Fitting a nanobody to adenosylcobinamide kinase

How does a binder grip a surface where small nonpolar patches lie among charged side chains and exposed backbone? The nonpolar groups favor burial, while polar groups that give up water need new partners. That is the problem at this site on adenosylcobinamide kinase/adenosylcobinamide-phosphate guanylyltransferase from Bacillota.

The target sequence: MIMITGGSFQNKTAYAMKATGLTESDIIDGAVCTAKDALEAKGIRNYHTLVKRIFMSGEDPLAFTEKLCKASAEAIIMDETGSGIVPIDKNDRLIREAVGRCGCIIAQNCHTVVRVCCGIPTIIKGAEK

The starting binder, a 125-residue nanobody: QVQLVESGGGSVQAGGSLRLSCAASGQTDSIRKVGWFRQAPGKEREGVAALLIVLGVTYYADSVKGRFTVSLDNAKNTVYLQMNSLKPEDTALYYCAAGKRASSIKPRPSEYDYWGQGTQVTVSA

The predicted pose of the binder on its target:
Amino acid sequence: MIMITGGSFQNKTAYAMKATGLTESDIIDGAVCTAKDALEAKGIRNYHTLVKRIFMSGEDPLAFTEKLCKASAEAIIMDETGSGIVPIDKNDRLIREAVGRCGCIIAQNCHTVVRVCCGIPTIIKGAEK
Amino acid sequence: QVQLVESGGGSVQAGGSLRLSCAASGQTDSIRKVGWFRQAPGKEREGVAALLIVLGVTYYADSVKGRFTVSLDNAKNTVYLQMNSLKPEDTALYYCAAGKRASSIKPRPSEYDYWGQGTQVTVSA
Repeated sequence: MIMITGGSFQNKTAYAMKATGLTESDIIDGAVCTAKDALEAKGIRNYHTLVKRIFMSGEDPLAFTEKLCKASAEAIIMDETGSGIVPIDKNDRLIREAVGRCGCIIAQNCHTVVRVCCGIPTIIKGAEK
Repeated sequence: QVQLVESGGGSVQAGGSLRLSCAASGQTDSIRKVGWFRQAPGKEREGVAALLIVLGVTYYADSVKGRFTVSLDNAKNTVYLQMNSLKPEDTALYYCAAGKRASSIKPRPSEYDYWGQGTQVTVSA
């Protein structure tokens, strides 16, 4: 499983498809998918938004993420946490923390983690030279 | 379609070295990973090394770590397996394989779409 993170979602998804050979139809949108569809998907973009949706539903996004890492996913694409204004709302702070912790769970279960900035990928886990 | 042709197999004494080559031709732009597999007589085919082409990430089976090195020459569309400190238990038919998907790094035969015919490696005591 591969994790793609960074600030630009369009560049991240395009890079993930290039690196993995996944097509657009293989990648579901975490902003609108069901939890069941996510567990069956080969690729998931906007995973940070899926974490938010699971949190707001009263479910445990960390437990869901642990289950996801043992399912069918080949690529997880999500925005970086902590690169913006700290939210005033308590729920938004808790969601930001949950997204960060889910990112750590995903990264631990990936053989490769890539950060993409302005279309330039940097391997931050699994690089071998 | 992609065609793979292995070469560089042969006989060598224990402790020796061989370099296998795998020349790729056809629609090679669709390839995302390459792998080396081996099959000894009476045994199942096992993955020994893999390379994720776009990422440049490599995998080695524990039995060959530190002894084998996989590499790619993009200009020649050729994958290499450098085999050092060879042991009699490395004796096998070695296959090159290529996959359209880089879904996992550990080489599983079912994840590879194209296969070479194999090249024999024999390591004598």

Every structure and every effect on binding here comes from computation rather than experiment. Numbering runs sequentially along each chain, not by an antibody scheme.

At the start, the binder's CDR1 loop meets target K18 and G21. CDR2 lies against the target helix bearing Y15 and A19, and CDR3 reaches target T20, E74 and H111. Each mutant is built on, and compared with, the best design so far: the current lead.

1. Problem: Is predicted binding impaired by I105->R? Solution: Not at all; it's enhanced. In CDR3, isoleucine rests against target H111. Arginine keeps that contact and hydrogen-bonds to the backbone of target G126, while binder V54 picks up target Y15. A long side chain with a polar tip seems to suit this spot. This mutant becomes the current lead.

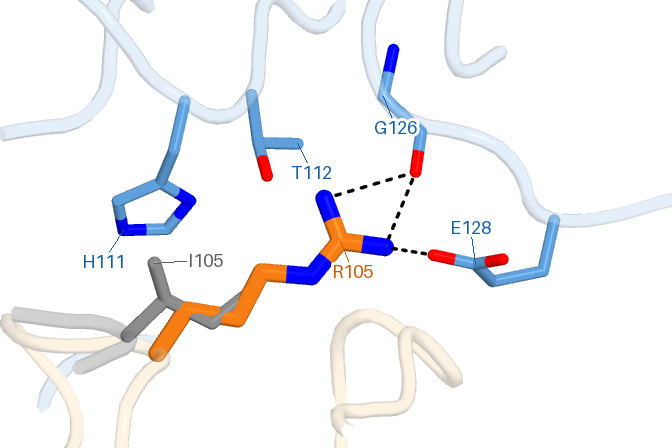
I105->R near target H111, G126 and E128, with the old side chain gray, the new one orange and target residues blue. The close-ups each come from a single predicted structure, whose polar contacts are dashed; the text counts only contacts that most of the models share.

2. Problem: Does the S103->P mutant enhance binding to the target? Solution: No, predicted binding is essentially unaltered. This CDR3 serine hydrogen-bonds to target E74 and, through its backbone, to target M1 and H111. Proline loses those bonds but still touches E74. The contacts don't explain why this costs so little. Serine stays.

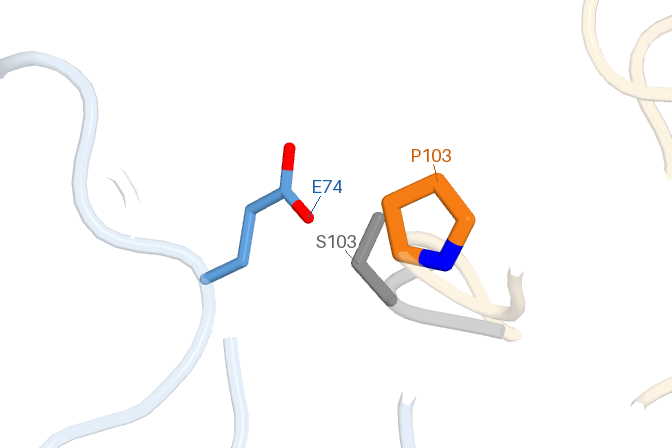
S103->P beside target E74.

3. Problem: Tighter or looser binding after L55->F? Solution: Much looser, the model predicts. Leucine in CDR2 nestles against target Y15, A19 and T112. With phenylalanine, the binder can no longer be placed reliably, perhaps because the rigid ring is too bulky for this patch. Leucine stays.

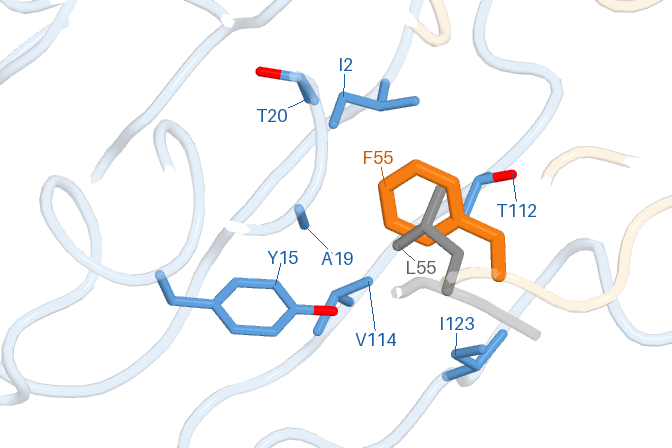
L55->F among target I2, Y15, A19 and T112.

4. Problem: How do R32->N and V54->L together change binding? Solution: They severely erode predicted binding. R32 in CDR1 hydrogen-bonds to the backbone of target K18 and touches G21, while V54 in CDR2 lies against target Y15, K18 and A19. The mutant has no convincing bound arrangement. Asparagine may be too short or leucine too large, but their effects can't be separated. Neither is kept.

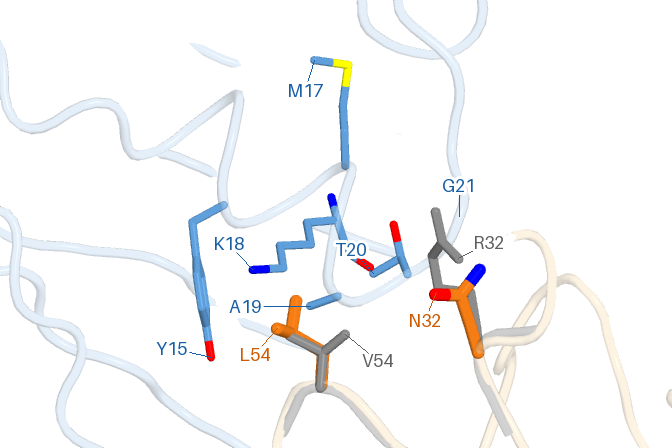
R32->N and V54->L laid onto the earlier design's pose, near target Y15, K18, A19 and G21.

5. Problem: Is predicted binding impaired by R105->M? Solution: Yes, impaired. Methionine still meets target H111 and adds A127, but the hydrogen bond to target G126 disappears, as does binder V54's contact with target Y15. Length alone apparently can't replace arginine's polar tip, so R105 remains.

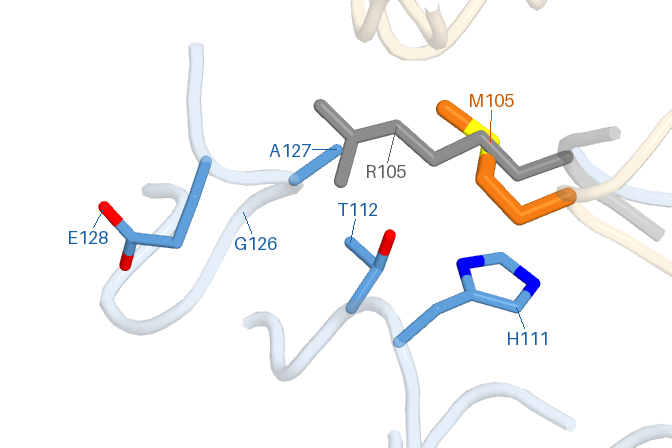
R105->M near target H111, G126 and A127.

6. Problem: Does the S103->E mutant enhance binding? Solution: No, it reduces predicted binding. Glutamate touches target E74 without serine's hydrogen bonds, and binder V54 loses target Y15. Proline sheds the same bonds at little cost, so repulsion between the two carboxylates is the likelier cause. The current lead stands.

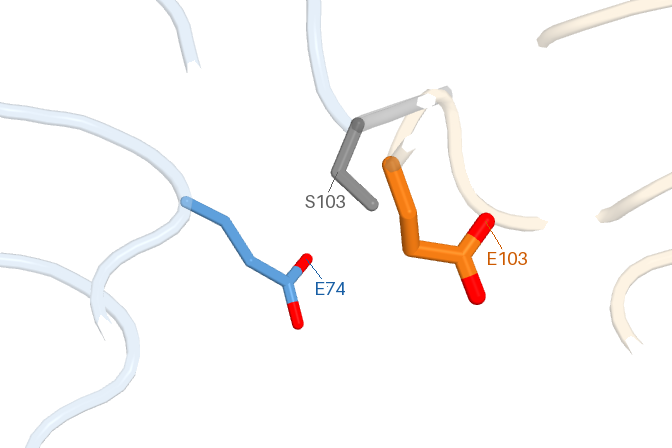
S103->E beside target E74.

7. Problem: Tighter or looser binding after R32->P? Solution: Far looser, by prediction. Arginine reaches target K18 and G21, whereas the proline mutant yields no trustworthy complex. Proline cannot donate a hydrogen bond to the K18 backbone, and its ring may also distort CDR1. The substitution is dropped.

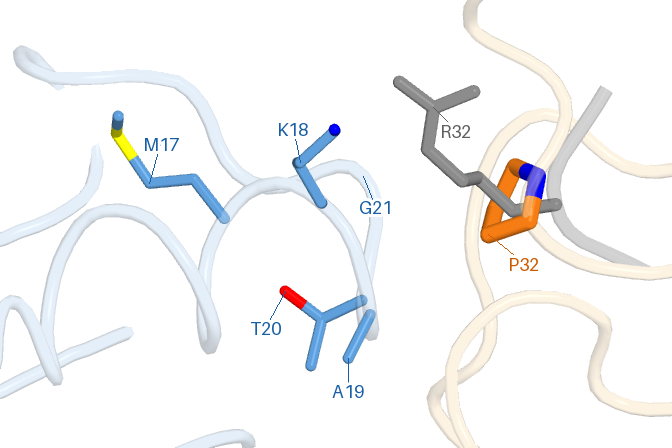
R32->P near target K18, T20 and G21.

8. Problem: How does V57->H change binding? Solution: It sharply erodes predicted binding. This CDR2 valine only grazes target T112, I123 and G126, yet histidine leaves the binder's placement uncertain. Light contact may not mean there is room for a larger, more polar ring. Valine stays.

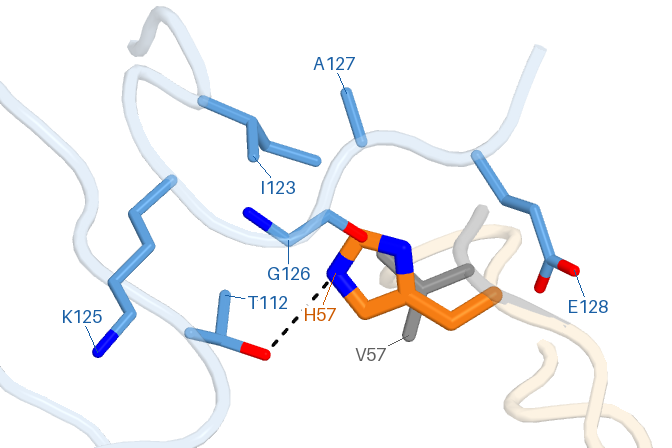
V57->H near target T112, I123 and G126.

9. Problem: Is predicted binding impaired by V57->W plus R105->H? Solution: Yes, greatly. The current lead brushes the target with V57 and engages target H111 and G126 with R105, but the mutant finds no dependable fit. Tryptophan may crowd the interface, and histidine may fall short of G126, though neither can be blamed individually. Both are discarded.

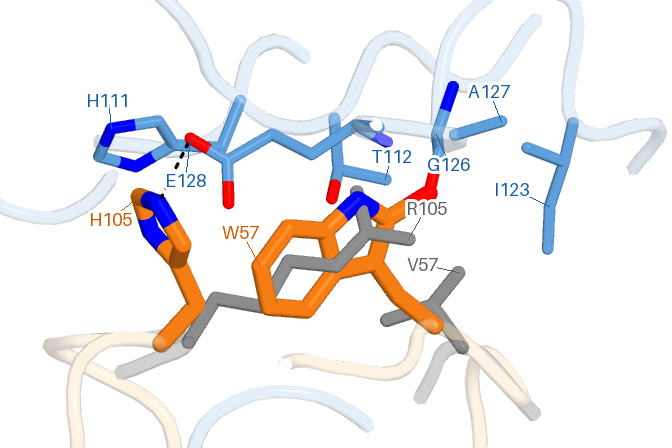
V57->W and R105->H near target H111, T112, I123 and G126.

10. Problem: Does the R32->E mutant enhance binding? Solution: No, it drastically reduces predicted binding. No reliable complex emerges. Arginine donates a hydrogen bond to the backbone of target K18, near the end of a helix, where carbonyl oxygens would plausibly repel a negative glutamate. The current lead is unchanged.

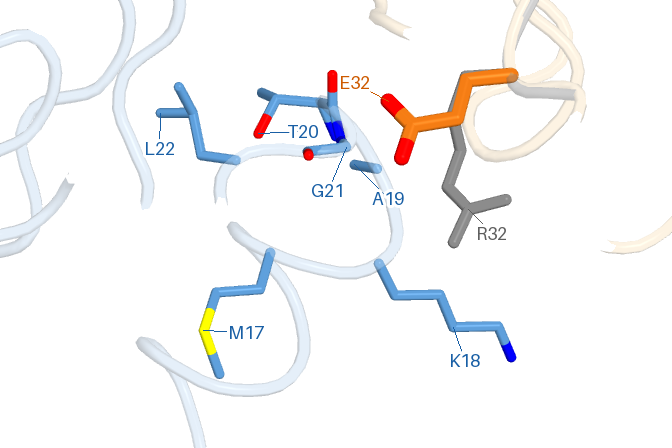
R32->E laid onto the earlier design's pose, near target K18, G21 and L22.

11. Problem: Tighter or looser binding after R32->K and Y59->W? Solution: Tighter, the model predicts. Lysine preserves arginine's positive charge, its hydrogen bond to the target K18 backbone and its contact with G21. At position 59 in CDR2, neither tyrosine nor tryptophan steadily touches the target. The contacts don't explain the gain, and neither substitution can take sole credit. Both carry forward.

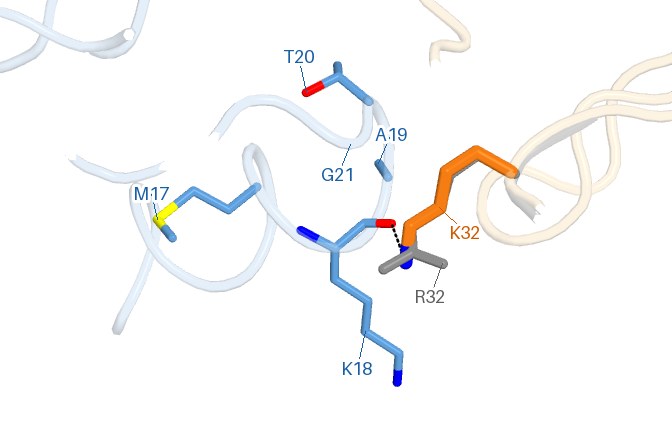
R32->K near target K18, T20 and G21.

12. Problem: How does A102->S change binding? Solution: It erodes predicted binding. This CDR3 alanine forms a backbone-to-backbone hydrogen bond with target T20. Serine keeps the bond and also presses against T20, but neighboring binder S103 loses its hydrogen bonds to target E74 and H111. The added hydroxyl may nudge the loop out of place. Alanine stays.

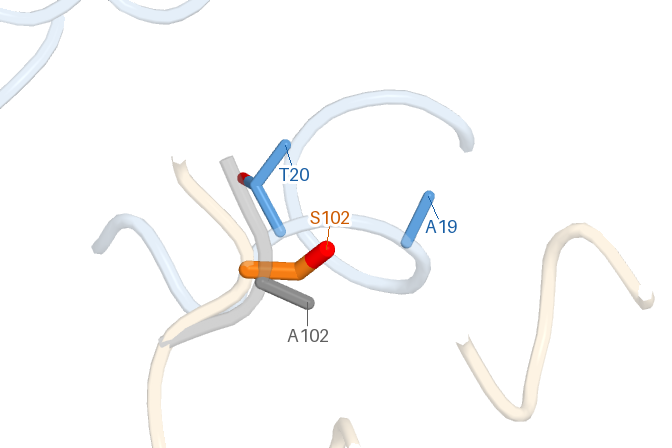
A102->S beside target A19 and T20.

13. Problem: Is predicted binding impaired by S103->T? Solution: No, it's enhanced. Threonine retains the hydrogen bonds to target E74 and H111, gives up the one to M1, and gains packing against T20 and L22, probably helped by its extra methyl. Binder L55 now reaches target I2, and binder R101 forms a salt bridge with target D26, though it also nears the like-charged K42. This mutant becomes the current lead.

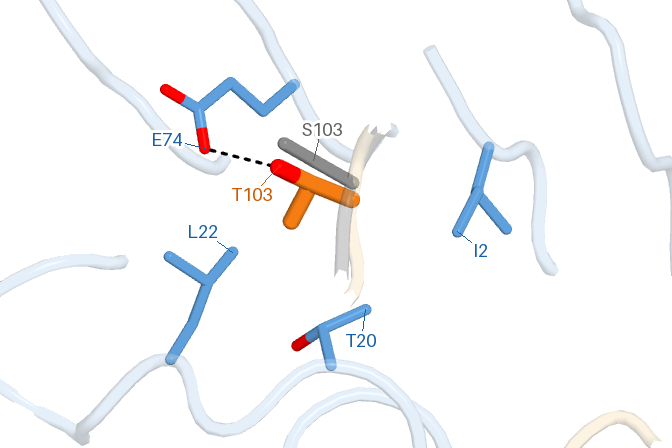
S103->T among target I2, T20, L22 and E74.

14. Problem: Does the A102->V mutant enhance binding? Solution: No, it reduces predicted binding. Like serine, valine keeps the backbone bond and leans on target T20. Binder T103 gains a backbone bond to target M1 but loses T20, while binder L55 and R101 lose target I2 and D26, respectively. Polar and nonpolar replacements both fare worse, suggesting that size is the trouble. Alanine remains.

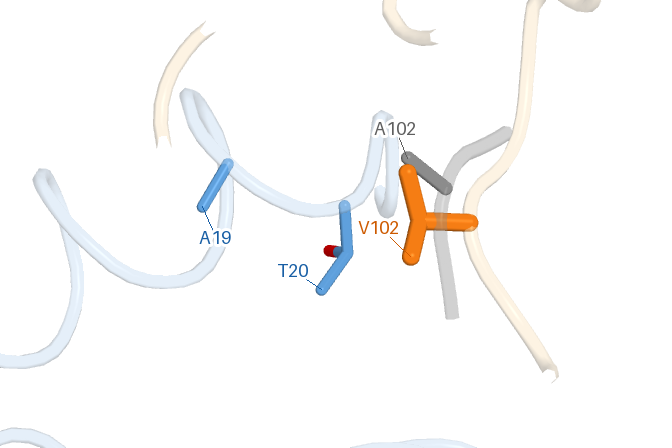
A102->V beside target A19 and T20.

15. Problem: Tighter or looser binding after L55->I? Solution: Tighter, by prediction. Isoleucine keeps target I2, A19 and T112, and trades Y15 for the strand residues V114 and I123. Branching nearer the backbone seems to fit this patch without phenylalanine's bulk. Binder K32 adds packing against target K18, and binder R105 against target G126, although R105 loses a salt bridge it has acquired with target E128. The substitution is kept.

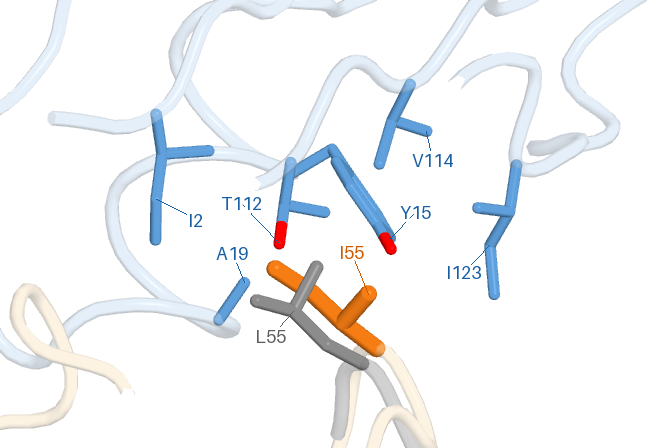
L55->I among target I2, Y15, A19, T112, V114 and I123.

The best design overall combines R32->K, L55->I, Y59->W, S103->T and I105->R. Its interface is modelled with confidence, and its predicted binding is far better than the starting nanobody's.

The final sequence: QVQLVESGGGSVQAGGSLRLSCAASGQTDSIKKVGWFRQAPGKEREGVAALLIVIGVTWYADSVKGRFTVSLDNAKNTVYLQMNSLKPEDTALYYCAAGKRATSRKPRPSEYDYWGQGTQVTVSA

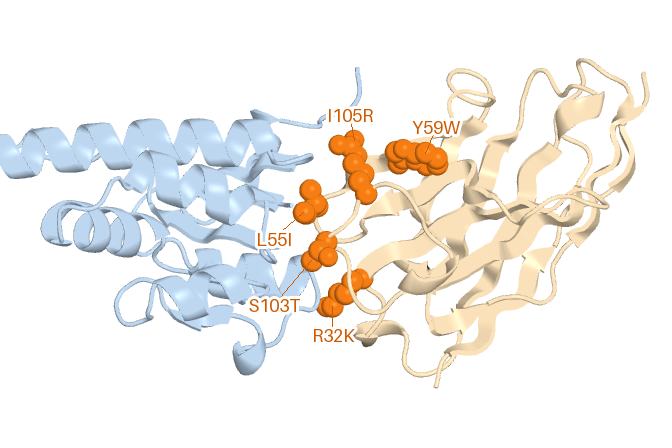
The final complex, with the target pale blue, the binder pale orange and side chains that differ from the start as orange spheres.

So what does this target want? In CDR2, the predictions favor compact aliphatic side chains: binder V54 against the target helix, I55 spanning helix and strands, and V57 against target I123. Nearby, binder T58 hydrogen-bonds to target E128. At binder positions 32 and 105, they favor long, positive hydrogen-bond donors that reach the target's backbone, with lysine meeting K18 and arginine meeting H111 and G126.

Elsewhere in CDR3, the favored arrangement has R101 paired with target D26, a small alanine at 102 bonded to the target T20 backbone, and threonine at 103, which offers target E74 a hydroxyl while packing against T20 and L22.

The predictions argue against aromatic rings at binder positions 55 and 57, glutamate at 32 or 103, proline at 32, nonpolar side chains at 105, and enlarging the alanine at 102.